Sequence variants of a minibinder against Hexamita inflata PDI3

The target is protein disulfide isomerase PDI3 from Hexamita inflata.

Target sequence: MLFLQFSISALVDATHKFDEKIASSTYLFTLHCAPDCQFCDEMMDIMEDVADYFEDYEDELVIGHANCRIKPEICANHKITEHPTLLLWKGGRKVGEYRGPRNAIVVTEWLKVKVGLDQIKSDIKQEI

Starting binder sequence: QLSYAYSNFYNLKEVSKFVEELLKKEGLLPKLKNKELDFDKFTEDVGKKLVKKYAKKRGIKKKEYKDVQELIKNKLMAYVILVQEELD

Modelled complex:
């Protein structure tokens, strides 16, 4: 039984109970998509790689996705008008949005700074 | 596919210091603030310089240069995005 869990992707389906999942004190980074979006399939593959990187950091950050075709209220209530949209949540609040290139390394490095696993953000403030 | 060791070869702190120095020295901060900086071109050019500068010291083989340049470019891209966000 336990070995079947290792074949399951670390990417969390946050479509159901979305508002409960974003309310966590743990960071949640979500891809918001609809099934027939051209760039969403590419972004889903990227999110799987990102989730694999953060698998051992589950107390700090969870990587997920939400299907606004299945649950249109997710996108409506949070004013998500474009797909793909990549949002960082903590405590029920949007605390960031990723607007960079569709690249797993860039997303991963951006997240490490945003959630405090890398201290570069304080250095940025001092140097600008 | 390069290992995660290569993805951390140039840590973000080394990369950020190099990018900050270039942005200040080259007068590029106004372009970044006004969204006039071509991030892809900038990160590619800086990435090539970093690989060339550190290849021998870090044990990067010539056959790996292209892959390592791409990894460094992606780390630089993350930093440039974070700098842009701080300016906004």
């Amino acid at each position: 039984m336990l070995f079947l869990q290792f074949s399951i992707s670390a990417l969390v389906d946050a479509t159901h109970k979305f508002d409960e999942k974003i309310a966590s004190s743990t960071y949640l980074f979500t891809l918001h998509c609809a099934p027939d979006c051209q760039f969403c399939d590419e972004m889903m593959d990227i999110m799987e790689d990102v989730a694999d990187y953060f698998e051992d950091y589950e107390d700090e950050l969870v990587i997920g996705h939400a299907n606004c075709r299945i649950k249109p209220e997710i996108c409506a209530n949070h004013k998500i008008t474009e797909h793909p949209t990549l949002l960082l949540w903590k405590g029920g609040r949007k605390v960031g949005e990723y607007r960079g290139p569709r690249n797993a390394i860039v997303v991963t490095e951006w997240l490490k700074v945003k959630v405090g696993l890398d201290q570069i953000k304080s250095d940025i403030k001092q140097e600008i | 596919q390069l290992s995660y060791a290569y993805s951390n070869f140039y840590n973000l702190k080394e990369v950020s210091k190099f990018v900050e120095e270039l942005l200040k020295k080259e007068g590029l901060l106004p372009k970044l603030k006004n969204k006039e900086l071509d991030f892809d071109k900038f990160t590619e050019d800086v990435g090539k310089k970093l690989v060339k500068k550190y290849a021998k010291k870090r044990g990067i083989k010539k056959k790996e240069y292209k892959d390592v340049q791409e990894l460094i470019k992606n780390k630089l891209m993350a930093y440039v995005i974070l700098v842009q966000e701080e300016l906004d």

All structures and outcomes below are computed predictions, plausible but not verified by measurement.

The first trial changes binder Lys52 to Asp and Lys75 to Phe. Lys52, in helix 4, has no stable target contact, while Lys75, in helix 5, forms a salt bridge with target Glu109. The pair is predicted to strengthen binding and becomes the parent sequence, the basis for further edits and comparisons. Asp52 stays off the interface, whereas Phe75 lies against target Ile105 and Glu109. Added nonpolar packing may outweigh the lost salt bridge, although neither edit is tested alone.

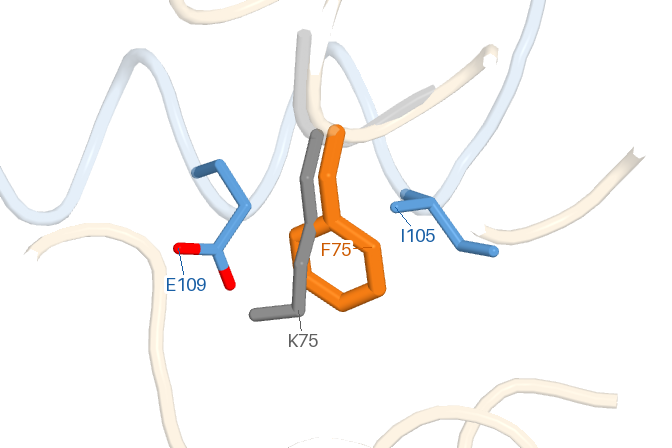
Lys75 to Phe beside target Ile105 and Glu109, with the old side chain gray, the new one orange and target residues blue. Each close-up shows one of several predicted models, with close polar atoms joined by dashes; the text counts only contacts that most of the models share.

Trial 2 changes Leu82 to Val and Glu86 to Gln in helix 5. Leu82 contacts target Trp110, Val113, Lys114 and Ile120, and Glu86 rests on target Lys125. The variant underperforms in silico and is dropped. Val82 no longer reaches Lys114, and Gln86 only grazes Val113 and Lys125. Either the shorter side chain or the loss of charge near a lysine could be responsible.

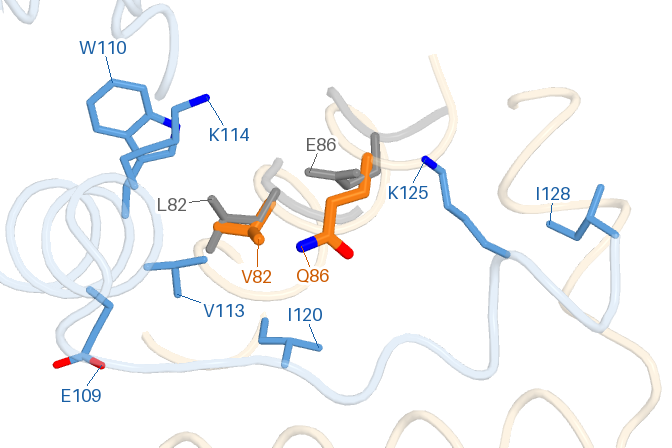
Leu82 to Val and Glu86 to Gln, with target Trp110, Val113, Lys114, Ile120 and Lys125.

Trial 3 changes Leu29 to Phe in helix 3, where the leucine touches target Ile124. Predicted binding is essentially unchanged, and the parent sequence stands. The ring meets target Glu127 instead, apparently an even trade.

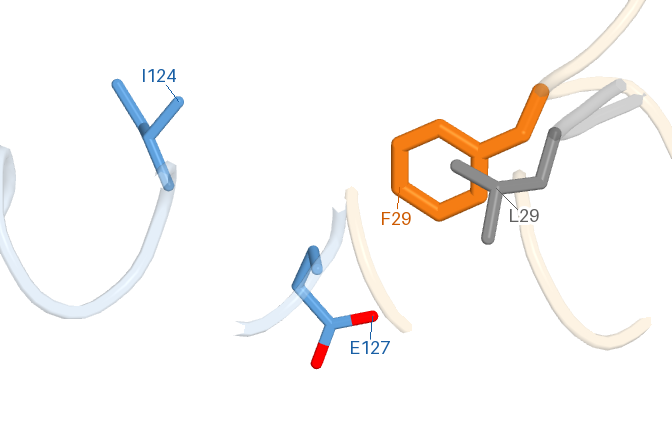
Leu29 to Phe, with target Ile124 and Glu127.

Trial 4 changes Leu76 to Ser, at a helix 5 position without lasting target contact. The edit is predicted to boost binding greatly and is carried forward. Ser76 also stays off the target, although binder Leu87 gains contact with target Lys125. The contacts do not explain so large an effect; a smaller residue may let the helix settle differently.

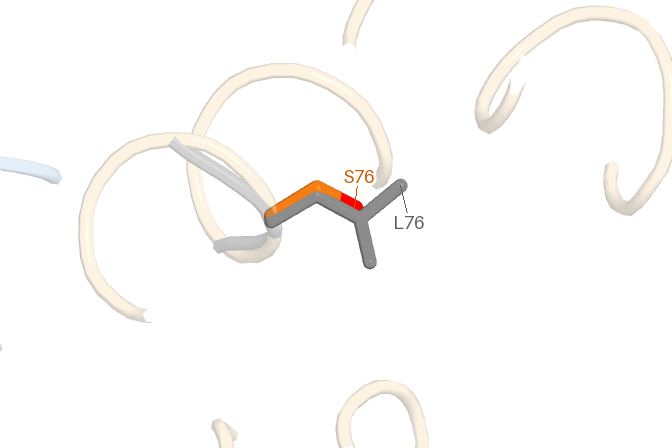
Leu76 to Ser, with no target residue close enough to draw.

Trial 5 changes Glu86 to Trp. In the current parent sequence, this glutamate lies against target Ile120. The result is computed to be neutral and is not retained. Trp86 touches target Ile120 and Ser122, but binder Leu82 loses Ile120 and binder Leu87 loses target Lys125, so gains and losses may cancel.

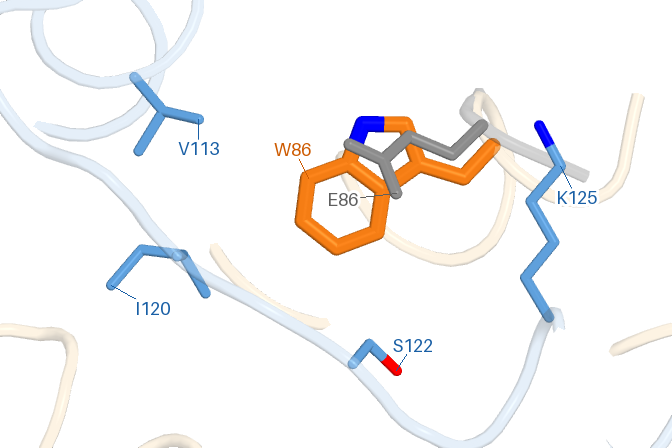
Glu86 to Trp, with target Val113, Ile120, Ser122 and Lys125.

Trial 6 combines Lys33 to Ser in helix 3 with Leu82 to Ile. Lys33 touches target Ile128, and Leu82 sits against target Trp110, Val113 and Ile120. The variant performs about the same in silico and is set aside. Ser33 only brushes Ile128, but Ile82 keeps the leucine's partners, suggesting that this patch accepts an aliphatic residue of equal size.

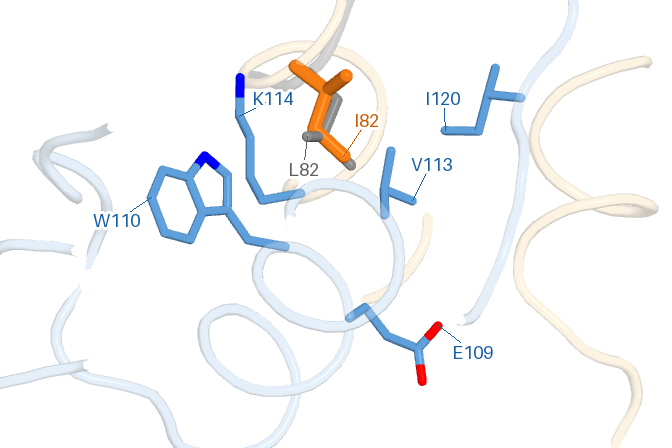
Leu82 to Ile, with target Trp110, Val113 and Ile120.

Trial 7 pairs Tyr6 to Phe with Leu82 to Glu. Tyr6, in helix 1, contacts target Tyr53, Thr108 and Glu109 and hydrogen bonds to the last, while Leu82 covers the nonpolar patch around target Val113. This variant is predicted to bind far worse and is discarded. The binder adopts a different pose, with Phe6 disengaged and Glu82 forming a hydrogen bond to target Trp110 and a salt bridge with target Lys114. These polar links probably cannot make up for the lost hydroxyl and hydrophobic packing, though each edit's share is unknown.

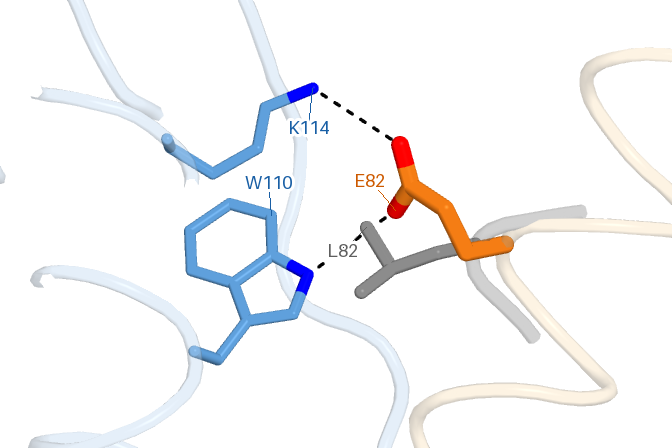
Leu82 to Glu, with target Trp110 and Lys114 and the old binder overlaid on the new pose.

Trial 8 changes Asn11 to Ser, at a loop position with no persistent target contact. The edit is computed to be favorable and joins the parent sequence. Ser11 makes no stable contact either, but binder Glu20 gains a hydrogen bond to target Ser122, and binder Tyr79 meets target Ile120. The benefit seems indirect, perhaps from the loop repositioning helix 2.

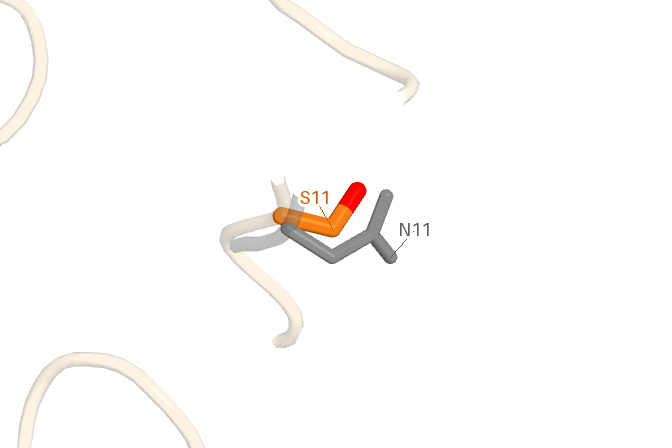
Asn11 to Ser, with no target residue near enough to show.

Trial 9 changes Tyr6 to Ser and Ala78 to Met. Tyr6 lies against target Tyr53, Thr108 and Glu109, and Ala78, in helix 5, against target Val106. Together the edits are predicted to weaken binding sharply, and neither is kept. Met78 extends to target Trp110, but Ser6 loses the tyrosine's contacts, and binder Asn74 leaves target Asn103 and Ile105. The missing ring, crowding by methionine, or both could account for this.

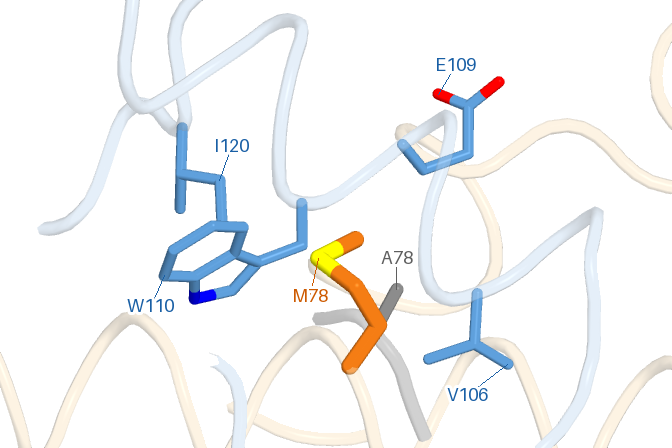
Ala78 to Met, with target Val106, Glu109, Trp110 and Ile120.

Trial 10 changes Leu23 to Phe in helix 2, where the leucine lightly touches target Ile124. The edit is computed to be unfavorable, so leucine stays. Phe23 finds no stable partner, and binder Glu20 loses its hydrogen bonds to target Ser122 and the backbone of target Asp123. The bulkier ring may displace the helix.

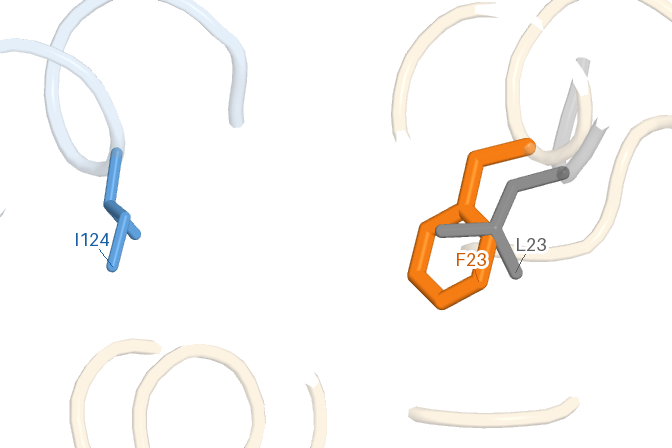
Leu23 to Phe, with target Ile124.

Trial 11 combines Tyr6 to Leu with Leu29 to Phe, replacing the hydrogen bond donor to target Glu109 and a neighbor of target Ile124. The pair is predicted to diminish binding and is dropped. Leu6 does not engage the target, and Phe29 only skims target Glu127. Since Leu29 to Phe was neutral in an earlier parent sequence, losing the tyrosine is the likelier cause.

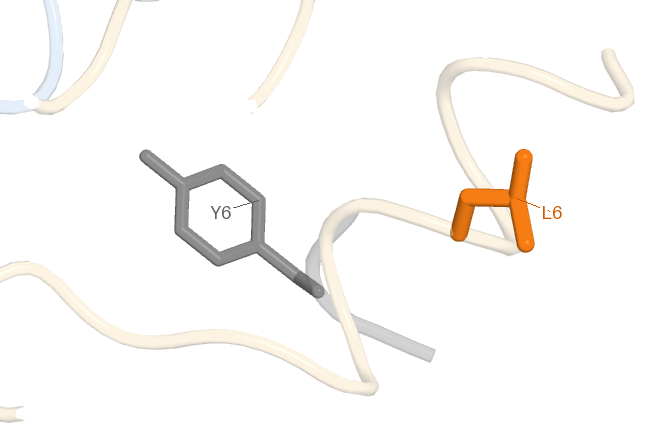
Tyr6 to Leu, with the old binder overlaid on the new pose and no target residue close enough to draw.

Trial 12 changes Tyr79 to Glu in helix 5, where the ring rests on target Ile120. The variant is predicted to bind worse and is not kept. Glu79 has no lasting contact, the pose shifts, and binder Glu20 loses its hydrogen bonds to the target. A carboxylate is probably a poor partner for the nonpolar isoleucine.

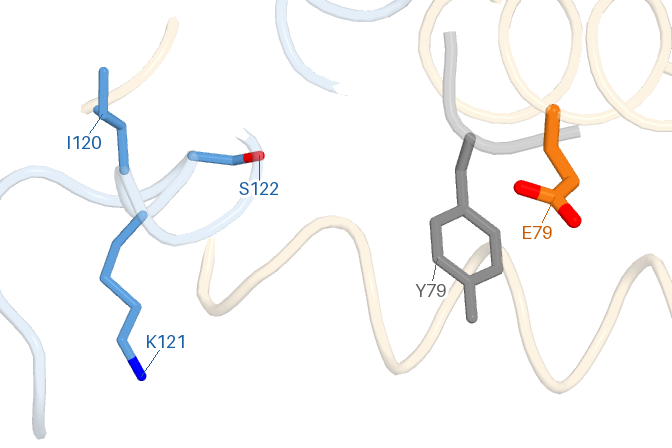
Tyr79 to Glu, with target Ile120, Lys121 and Ser122.

Trial 13 changes Lys33 to Val, at the position touching target Ile128. Computed binding is about level, and the parent sequence is retained. Valine preserves the contact, which suggests that it depends on hydrocarbon more than charge.

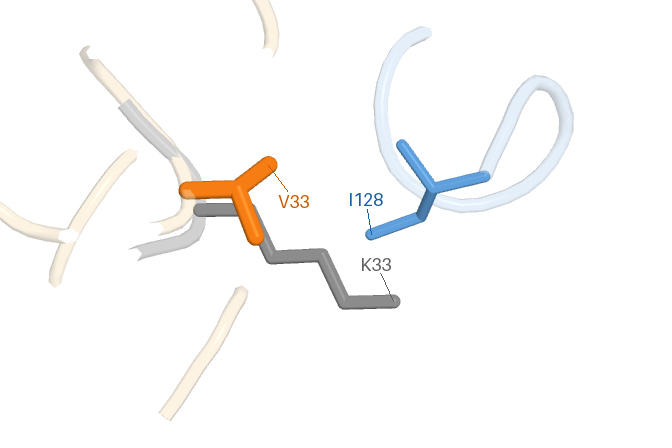
Lys33 to Val, with target Ile128.

Trial 14 changes Leu82 to Phe, where the leucine meets target Trp110, Val113 and Ile120. This edit underperforms in silico and is rejected. Phe82 keeps only Val113, so the rigid ring appears to fit the patch less well than a branched aliphatic chain.

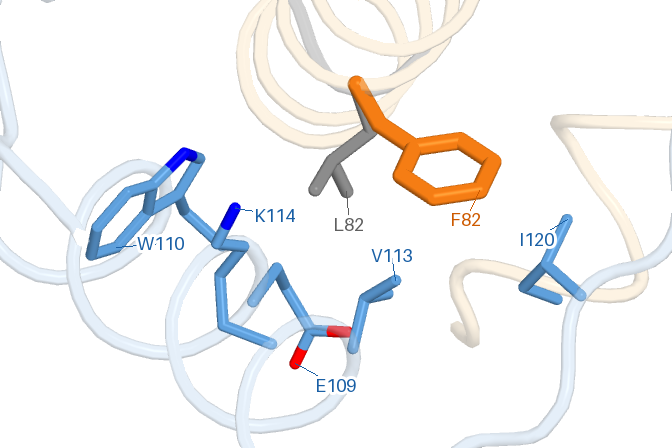
Leu82 to Phe, with target Trp110, Val113 and Ile120.

Trial 15 changes Asn74 to Ile in helix 5, where the asparagine contacts target Asn103, Ile105 and Val106. Binding is predicted to weaken, and asparagine remains. Ile74 touches only Ile105. Branching near the backbone may suit this partly polar site less well than an amide does.

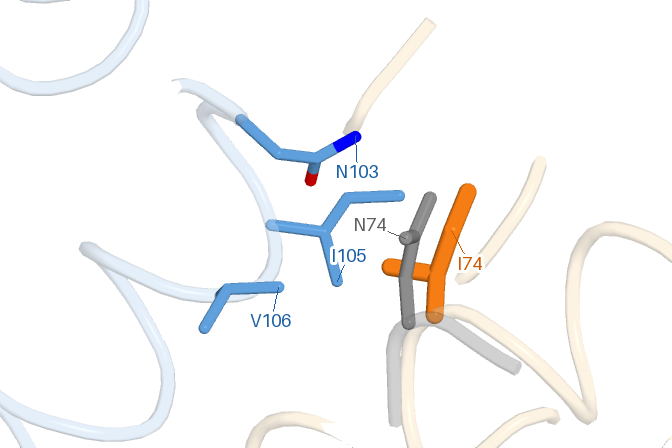
Asn74 to Ile, with target Asn103, Ile105 and Val106.

Trial 16 combines Lys13 to His with Leu82 to Phe. Lys13, in helix 2, has no stable target contact, while Leu82 touches target Trp110, Val113 and Ile120. The combination is computed to be strongly unfavorable and is discarded. Phe82 again keeps only Val113, and His13 grazes Ile120. The loss exceeds that from Phe82 alone, implying an added cost of histidine here that the contacts do not clearly explain.

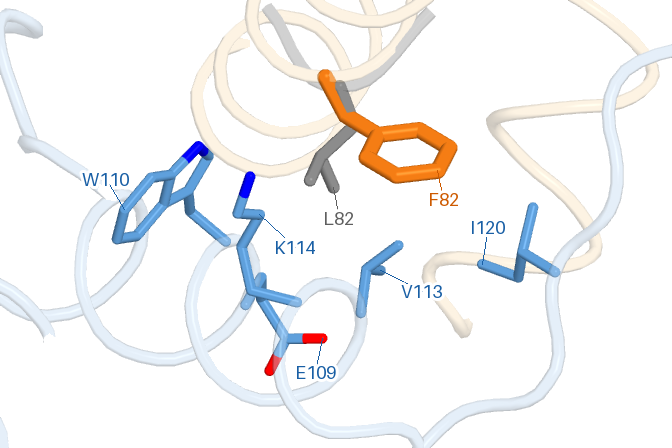
Leu82 to Phe, with target Glu109, Trp110, Val113, Lys114 and Ile120.

Trial 17 changes Gln1 to Asn and Glu86 to Asp. The N-terminal Gln1 touches target Ile105, and Glu86 touches target Ile120. No appreciable change in binding is predicted, and the parent sequence stands. Both shorter residues lose those contacts, but Asp86 gains a backbone hydrogen bond with target Lys125, which may compensate.

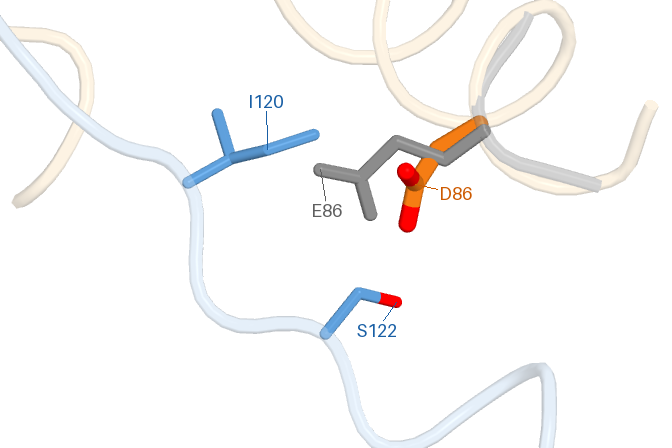
Glu86 to Asp, with target Ile120 and Ser122.

The best design is the parent sequence from trial 8, carrying Asn11 to Ser, Lys52 to Asp, Lys75 to Phe and Leu76 to Ser. It is predicted to bind far better than the start, and its interface is modelled with confidence.

Final binder sequence: QLSYAYSNFYSLKEVSKFVEELLKKEGLLPKLKNKELDFDKFTEDVGKKLVDKYAKKRGIKKKEYKDVQELIKNFSMAYVILVQEELD

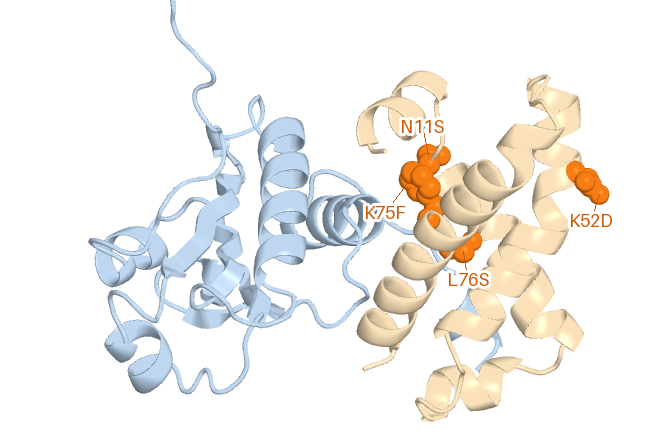
The final complex, with the target pale blue, the binder pale orange and side chains that differ from the start as orange spheres.

The predictions favor a binder that lays helix 5 along the target from Pro101 to Ile124. Binder position 82 suits a leucine-sized aliphatic side chain against target Trp110, Val113 and Ile120. Around it, the favored binder residues are an amide at 74, aromatic rings at 79 and probably 75, and possibly a small residue at 78. Binder Glu85, never varied, bonds to target Trp110 and Lys114. Beyond this helix, binder Tyr6 appears to supply both a ring and a hydroxyl near target Tyr53 and Glu109, while binder Glu20 and Lys24 make polar links to target Ser122 and Glu127, respectively. Serine is favored at binder positions 11 and 76 despite making no stable target contact, and positions 29, 33 and 86 tolerate some variation. The predictions argue against replacing Tyr6, placing an acid at 79 or a ring at 23 or 82 and, less certainly, shortening or charging the side chain at 82.